Researcher: The target is a YlxR domain-containing protein from Corynebacterium, with this sequence: MGRAEPMRTCIATRRTRPAGELMRVALDPKDPGRVLADPNRALPGRGAWLTPSLEALRQAEKRRAFPRALRVSGPLDTSHVESAIAARDREHAPERRIRTTED

The starting binder is a nanobody, numbered sequentially along its chain: QVQLVESGGGMVQPGGSLRLSCAASGFTFGSTGMSWVRRAPGKGPEWVSTIFGISGVPSYADSVKGRFTISRDNAKNTLYLQMNSLKPEDTALYYCATGGGSRVEGLKHWGQGTQVTVSS

Folding the sequences together gives this model.
């Protein structure tokens, strides 16, 4: 029943990877100057794919990849994407987490 | 409490320079995108410049490219705008704001502004 994951190209690294290894991002339908992380692939409209790392985010910002990929002018607010990546990195950190941080 | 306090405005002649500062507190400054916006007499707010939080990559409105430089000092929680080759058209109240991007309506916390006047 499972299907092979589609291949997608990261807008920052330009490497093609299975979609499960990337993060979809799209314009916020309620604020077209902002990009949202879309891990559930639920947002409407044009999307783009980003390696979920802060280094890839930095590359995308330096290359102005978000406005180009999402077909808008001017810089976009990427704070939501940054926060989503940072939260993901804490969950996957190789160092032990503090035992009292569990809810 | 997010607080943003601009300073460094004043009166200069055309061709002159000013450096604006924005002292920030109440949030994680080094990871937050920051913007400068200006309001000229009789006009609505106009986006001037943004610096991204993680990358530090600057972006500028076409009207100021090559003349203005945005920068930040994360150790001092301070945003800067170096303004060179000033023109009378640059006369405005200059605000710093949290948030990235060129869409002024999406910027969140704003300072009180600092006046820049460029006149002969």
């Amino acid at each position: 029943m499972g299907r092979a994951e589609p291949m997608r190209t990261c807008i920052a690294t330009r490497r093609t990877r299975p979609a499960g290894e990337l993060m979809r991002v799209a314009l916020d339908p309620k604020d077209p100057g902002r990009v949202l992380a879309d891990p559930n692939r639920a947002l409407p409209g044009r999307g783009a794919w980003l390696t979920p790392s802060l280094e890839a985010l930095r590359q995308a910002e330096k290359r102005r990849a978000f406005p180009r990929a999402l077909r808008v002018s001017g810089p976009l607010d990427t704070s939501h994407v940054e926060s989503a990546i940072a939260a993901r990195d804490r969950e996957h950190a190789p160092e032990r987490r503090i035992r009292t941080t569990e809810d | 409490q997010v607080q943003l306090v601009e300073s460094g405005g004043g009166m200069v002649q055309p061709g002159g320079s000013l450096r604006l500062s924005c002292a920030a507190s109440g949030f994680t400054f080094g990871s937050t995108g920051m913007s400068w916006v200006r309001r000229a007499p009789g006009k609505g707010p106009e986006w001037v410049s943004t610096i991204f939080g993680i990358s530090g990559v600057p972006s500028y409105a076409d009207s100021v490219k090559g003349r203005f430089t945005i920068s930040r000092d994360n150790a001092k929680n301070t945003l800067y705008l170096q303004m060179n080759s000033l023109k009378p058209e640059d006369t405005a109240l200059y605000y710093c704001a949290t948030g990235g991007g060129s869409r002024v309506e999406g910027l969140k916390h704003w300072g009180q502004g600092t006046q820049v006047t460029v006149s002969s």

Modeller: Every gain, loss or lack of change described here is computed rather than measured, as are the structures.

Researcher: What does S55→I do? In the binder's CDR2, S55 lies against target R58 and E61 and hydrogen-bonds to E61.

Modeller: Predicted affinity falls sharply, and the mutant has no reliable pose. Isoleucine has no hydroxyl to offer the glutamate, so losing that hydrogen bond is a likely cause. Serine stays.

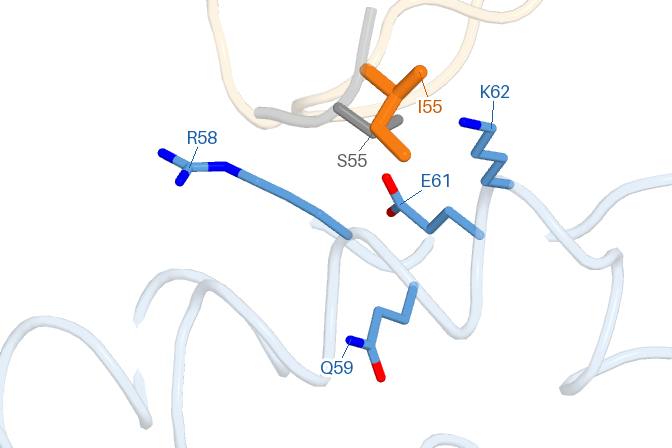
S55→I beside target R58, E61 and K62, with the old side chain in gray, the new one in orange and target residues in blue. Throughout, dashed lines are the polar contacts of just the one model drawn; the description keeps to bonds found in a majority of the models.

Researcher: Next door, binder I54 touches the target's helical residues L54 and E82. How does I54→W fare?

Modeller: It is predicted to bind far worse and is set aside. No convincing complex emerges, though the large, rigid indole may simply not fit the space isoleucine occupies.

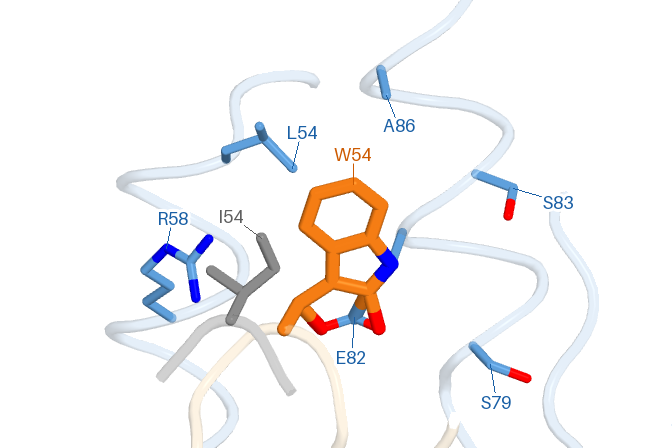
I54→W with target L54, R58, S79 and E82.

Researcher: In CDR3, G106 only grazes D31 in a target loop. What about G106→S?

Modeller: Predicted affinity rises, and S106 enters the parent sequence. The serine hydrogen-bonds to target D31. A small donor probably suits this spot because it reaches the carboxylate while adding little bulk.

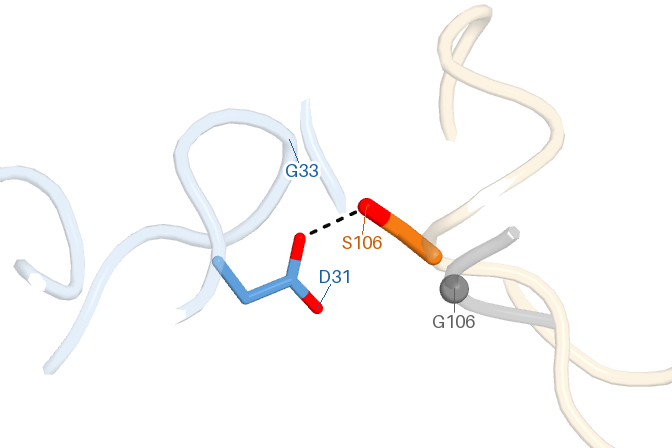
G106→S with target D31 and G33.

Researcher: In this parent sequence, binder I54 rests against target E82. What happens with I54→K?

Modeller: The calculation strongly disfavors it, so isoleucine remains. A lysine might seem a natural partner for glutamate, but there is no dependable pose to show such a pair. The position may need nonpolar packing, and partly burying a charge is costly.

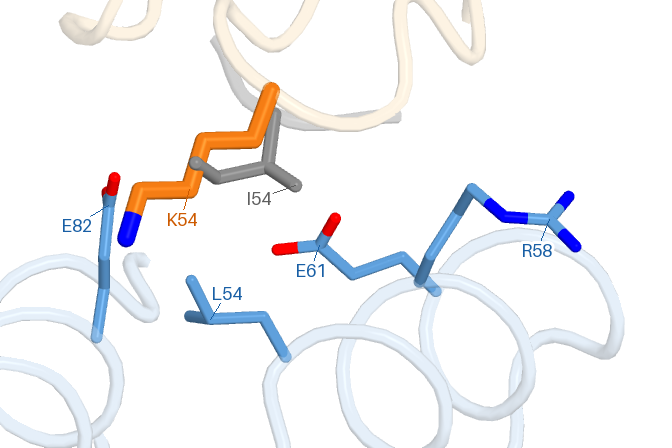
I54→K overlaid on the earlier pose, with target L54, R58, E61 and E82.

Researcher: S102 in CDR3 sits against target P75, and their backbones share a hydrogen bond. What does S102→F give?

Modeller: This mutant is predicted to bind much more weakly and is dropped. Its placement is uncertain. A backbone hydrogen bond holds two chains close together, which plausibly leaves too little room for a phenyl ring.

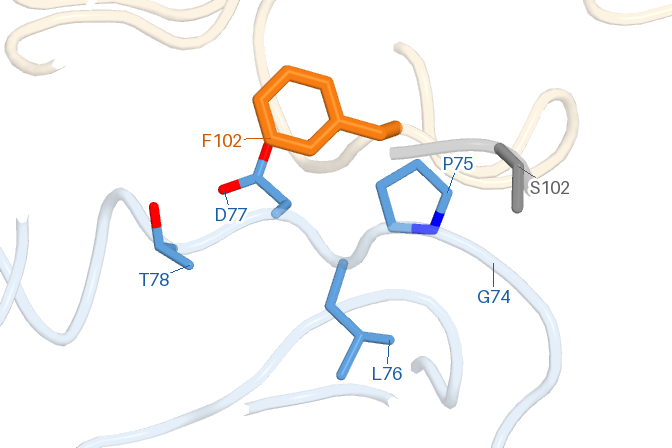
S102→F overlaid on the earlier pose, with target G74, P75, L76 and D77.

Researcher: Its neighbor G101 lightly brushes target P75, L76 and D77. How about G101→D?

Modeller: There is a large fall in predicted affinity, and glycine is kept. The binder finds no well-defined position. Aspartate would bring a negative charge near target D77, so repulsion is a reasonable guess.

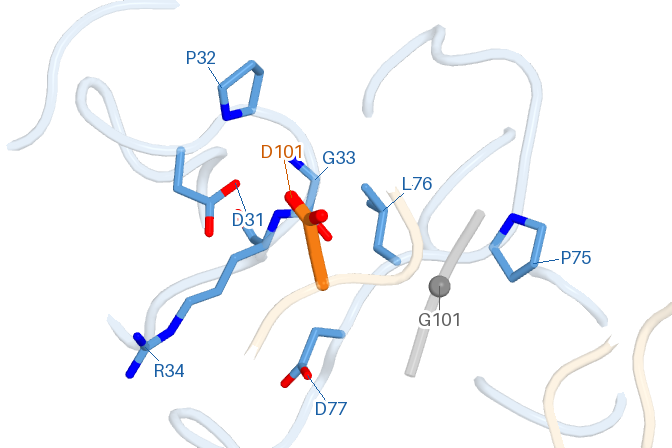
G101→D overlaid on the earlier pose, with target G33, R34, P75, L76 and D77.

Researcher: What does I54→W do with S106 present, where the binder's isoleucine contacts target E82?

Modeller: Again it is predicted to bind far worse, without a trustworthy pose, and is not retained. The extra hydrogen bond in CDR3 apparently cannot offset a poor fit in CDR2.

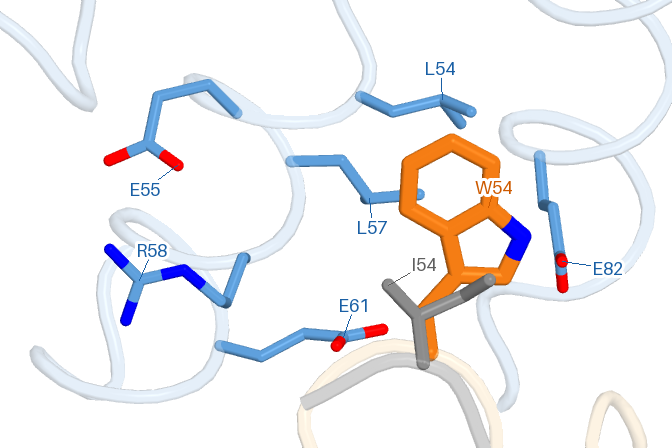
I54→W overlaid on the earlier pose, with target L54, L57, R58 and E82.

Researcher: V57 in CDR2 leans on E61 and K62 of a target helix. What follows from V57→A?

Modeller: Predicted affinity is about the same, and the parent sequence keeps valine. Alanine still touches target K62 but no longer reaches E61, which suggests that valine's contact with E61 contributes little.

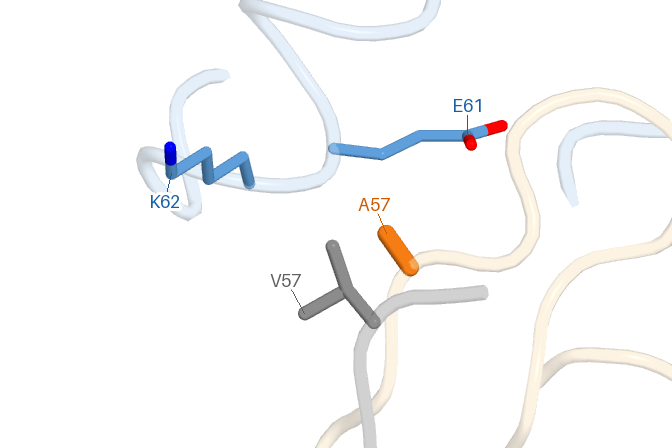
V57→A with target E61 and K62.

Researcher: G99 in CDR3 makes only a glancing contact with target D77. What about G99→R?

Modeller: It is heavily disfavored by the calculation, so G99 stays. No credible pose supports a salt bridge to D77. Arginine may be too large here, or the loop may depend on glycine's backbone flexibility.

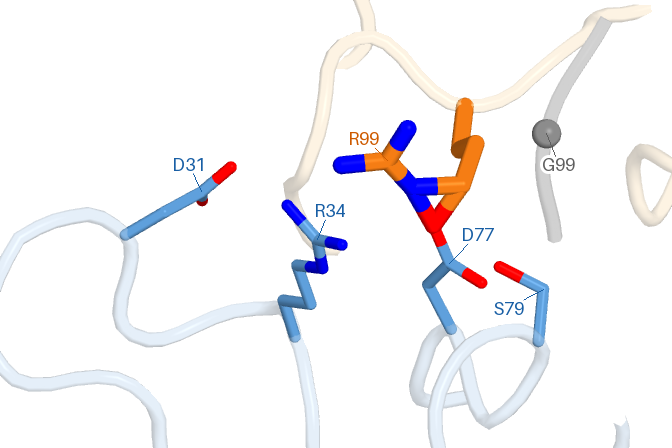
G99→R with target D31, R34, D77 and S79.

Researcher: F52→T/I54→L changes two CDR2 residues. Beforehand, F52 contacts target E61 and I54 contacts target E82. How does the pair do?

Modeller: The double mutant is predicted to bind more tightly, and both mutations are carried forward. Binder T52 still meets E61, while binder L54 reaches target L57 and R58 as well as E82. Binder S55 loses its contact with R58. Leucine's shape may fit these helices better, but neither mutation is tested alone, so the credit cannot be divided.

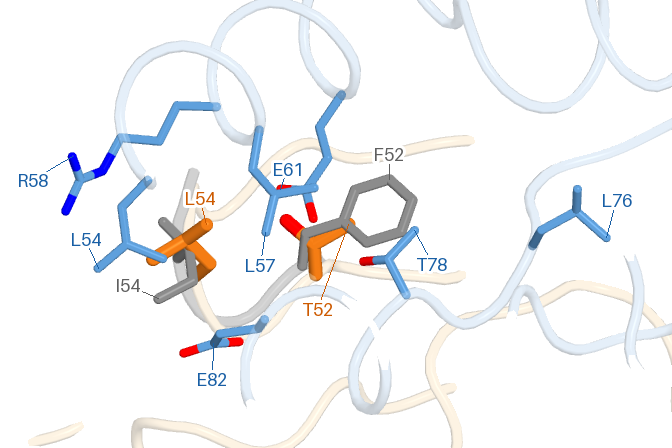
F52→T/I54→L with target L57, R58, E61 and E82.

Researcher: Binder S106 hydrogen-bonds to target D31. What is the effect of S106→D?

Modeller: Predicted affinity falls steeply, and serine is retained. The complex cannot be modelled with confidence. The mutation replaces a donor with a carboxylate facing another carboxylate, probably turning an attraction into a repulsion.

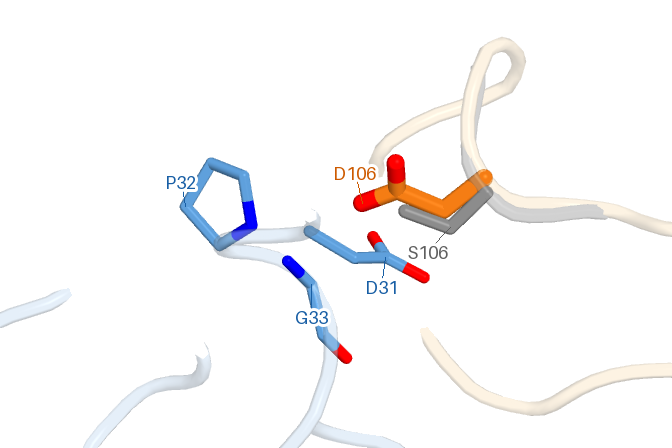
S106→D overlaid on the earlier pose, with target D31, P32 and G33.

Researcher: Back at binder G101, with its faint contacts to target P75, L76 and D77, what does G101→L do?

Modeller: It is predicted to bind much more weakly, leaving the parent sequence unchanged. There is no reliable pose to explain why. Leucine is uncharged, so its branched shape may be the difficulty.

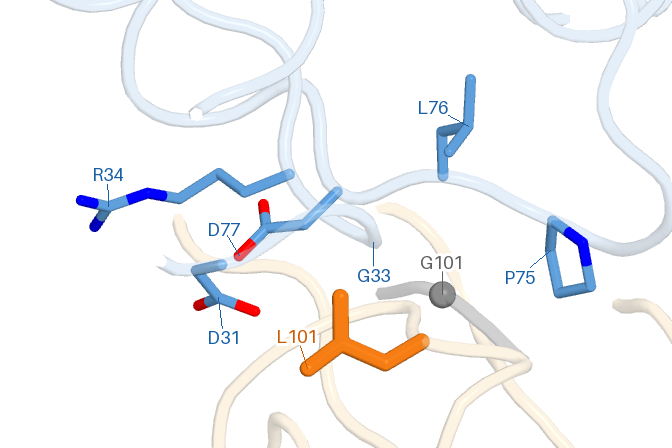
G101→L with target G33, R34, P75, L76 and D77.

Researcher: And G101→M, at that same glycine skimming target P75 to D77?

Modeller: The calculation favors it, and M101 joins the parent sequence. Methionine nestles against target G33, L76 and D77, spanning two loops. Binder G100 gains a backbone-to-backbone hydrogen bond with D77, and binder K108 is no longer close to the similarly charged target R34. A flexible, unbranched, neutral chain can perhaps thread into a space that takes neither leucine's fork nor aspartate's charge.

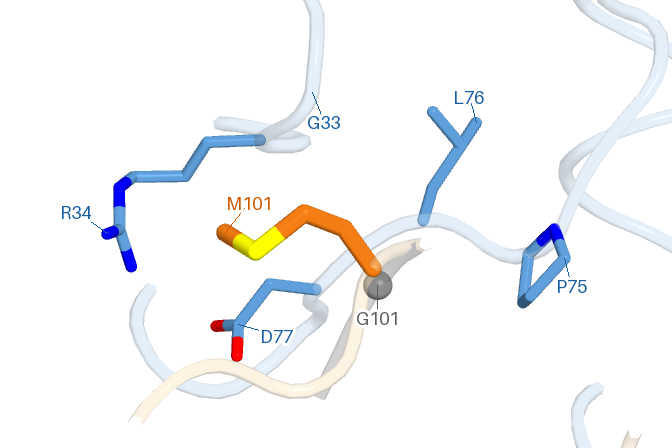
G101→M with target G33, R34, L76 and D77.

Researcher: R103 in CDR3 forms a salt bridge with target D31 in the starting design, and now just lies across target P32 and G33. What about R103→G?

Modeller: The mutant is predicted to bind far worse and has no settled pose, so arginine stays. Its packing may matter even without the salt bridge, and glycine could also make the loop too mobile.

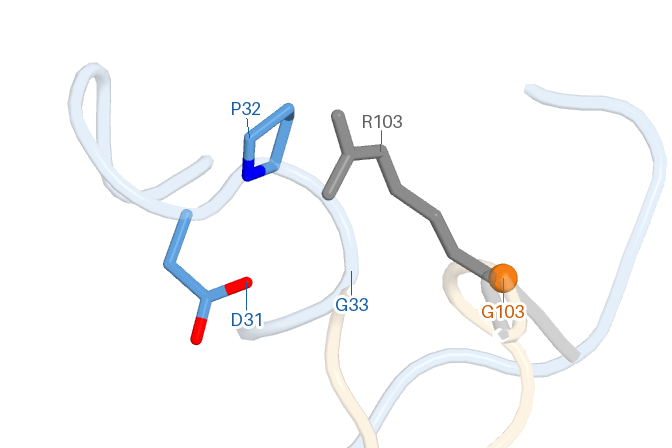
R103→G overlaid on the earlier pose, with target D31, P32 and G33.

Researcher: How does S55→L/S106→N fare? Binder S55 hydrogen-bonds to target E61, and binder S106 to target D31 and the backbone of G33.

Modeller: Predicted affinity falls a long way, and both serines are kept. The pose shifts. Binder L55 touches target L54, L57 and R58, while N106 only skims target D31, P32 and G33, so the serines' hydrogen bonds are gone. Elsewhere, the backbone of binder L54 bonds to target E82, binder K65 approaches the like charge of target R64, and binder R103 loses target P32. The missing hydrogen bonds probably outweigh the new contacts, though neither mutation can be blamed alone.

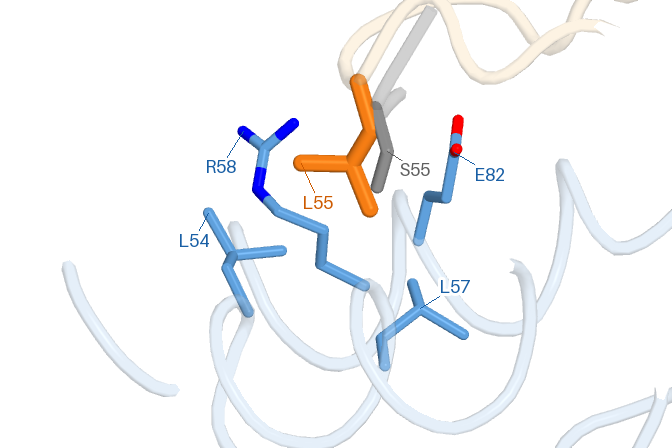
S55→L with the old binder overlaid on the new pose, showing target L54, L57, R58 and E82.

Researcher: What if only binder S55, the hydrogen-bond partner of target E61, changes, as in S55→M?

Modeller: That is predicted to bind worse and is not adopted. Methionine contacts target L54 and R58 but makes no hydrogen bond to E61. As with isoleucine and leucine, nonpolar bulk seems a poor substitute for the hydroxyl.

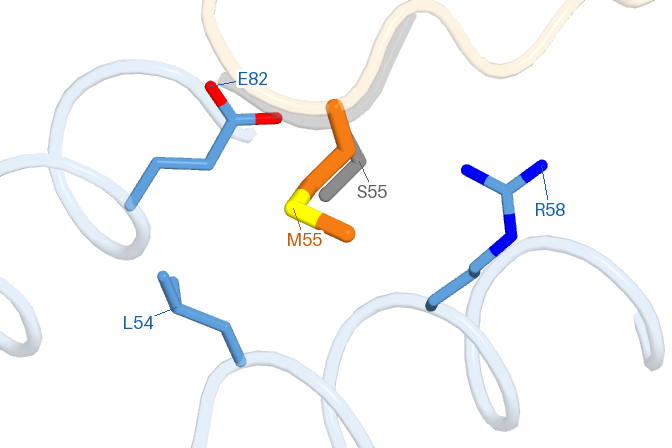
S55→M with the old binder overlaid on the new pose, showing target L54, R58 and E82.

Researcher: P58 in CDR2 hydrogen-bonds through its backbone to target R64. What comes of P58→Q?

Modeller: Predicted affinity hardly moves, and proline remains. Glutamine makes the same backbone bond, so the side chain probably matters little to this contact.

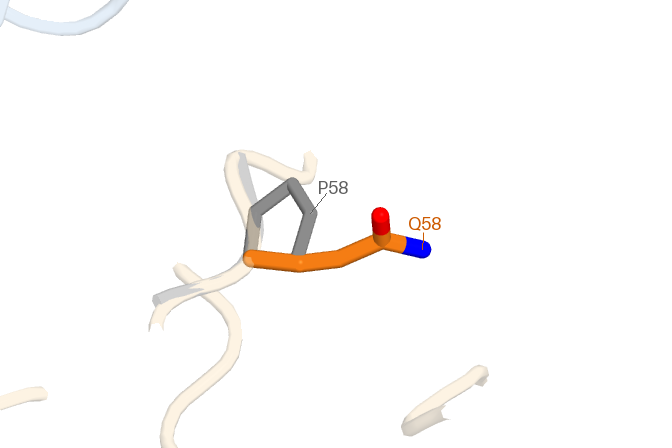
P58→Q, with no target residue near enough to be drawn.

Researcher: And S55→T, again replacing the binder serine that bonds to target E61?

Modeller: This mutant is predicted to bind better and becomes the parent sequence. Threonine keeps the hydrogen bond to E61, sits against target L57 and R58, and bonds through its backbone to target E82. Binder L54 also gains a backbone bond to E82, although binder K65 comes near the positive target R64. Threonine is the only replacement tried here that keeps a hydroxyl, and its methyl group likely adds packing without sacrificing that bond.

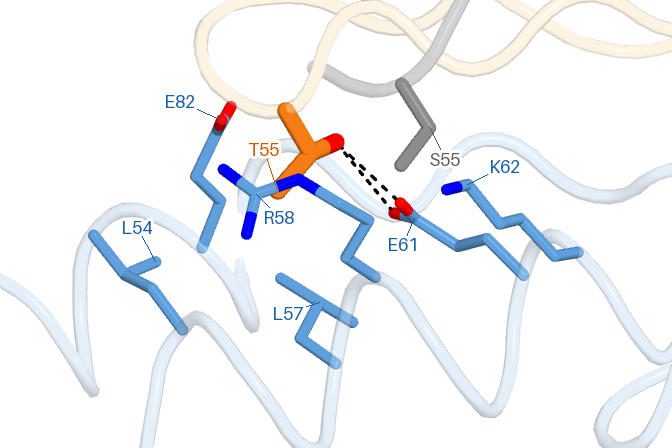
S55→T with target L57, R58, E61 and E82.

Researcher: Which design ranks highest overall?

Modeller: The one carrying F52→T/I54→L/S55→T/G101→M/G106→S. It is predicted to bind far more tightly than the start, with a confidently modelled interface. Its sequence is: QVQLVESGGGMVQPGGSLRLSCAASGFTFGSTGMSWVRRAPGKGPEWVSTITGLTGVPSYADSVKGRFTISRDNAKNTLYLQMNSLKPEDTALYYCATGGMSRVESLKHWGQGTQVTVSS

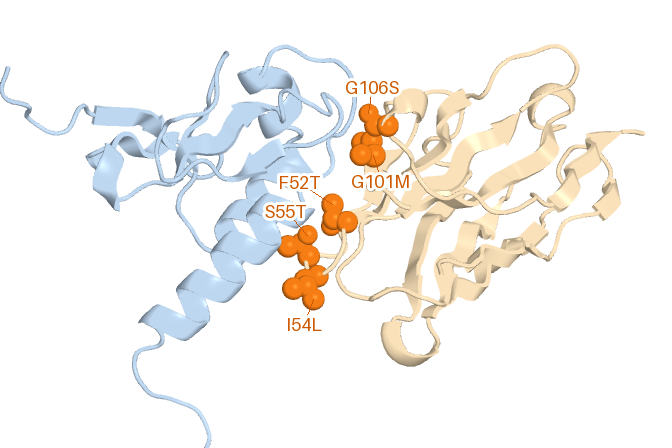
The whole final complex, with the target in pale blue, the binder in pale orange and the side chains that differ from the start as orange spheres.

Researcher: What does this target want from a binder?

Modeller: Against the target's helices, the predictions favor modestly sized CDR2 side chains. Binder position 55 does best with a small hydroxyl for target E61, especially threonine. Position 54 suits an aliphatic residue beside target E82, with leucine favored in combination with T52. Binder positions 57 and 58 tolerate the mutations tried.

Against the target's loops, the predictions favor a close-fitting CDR3. Binder G100 and S102 make backbone bonds to target D77 and P75, the flexible M101 reaches between two loops, R103 covers target P32 and G33, and S106 donates a hydrogen bond to target D31. Binder W47 and S59 also touch target P75, and S59 bonds to target R64, but their importance is untested.

The calculations disfavor tryptophan or lysine at binder position 54, nonpolar replacements at 55, arginine at 99, leucine at 101, phenylalanine at 102 and removal of the side chain at 103. They also argue against aspartate at 101 or 106, where it would face the target's own aspartates.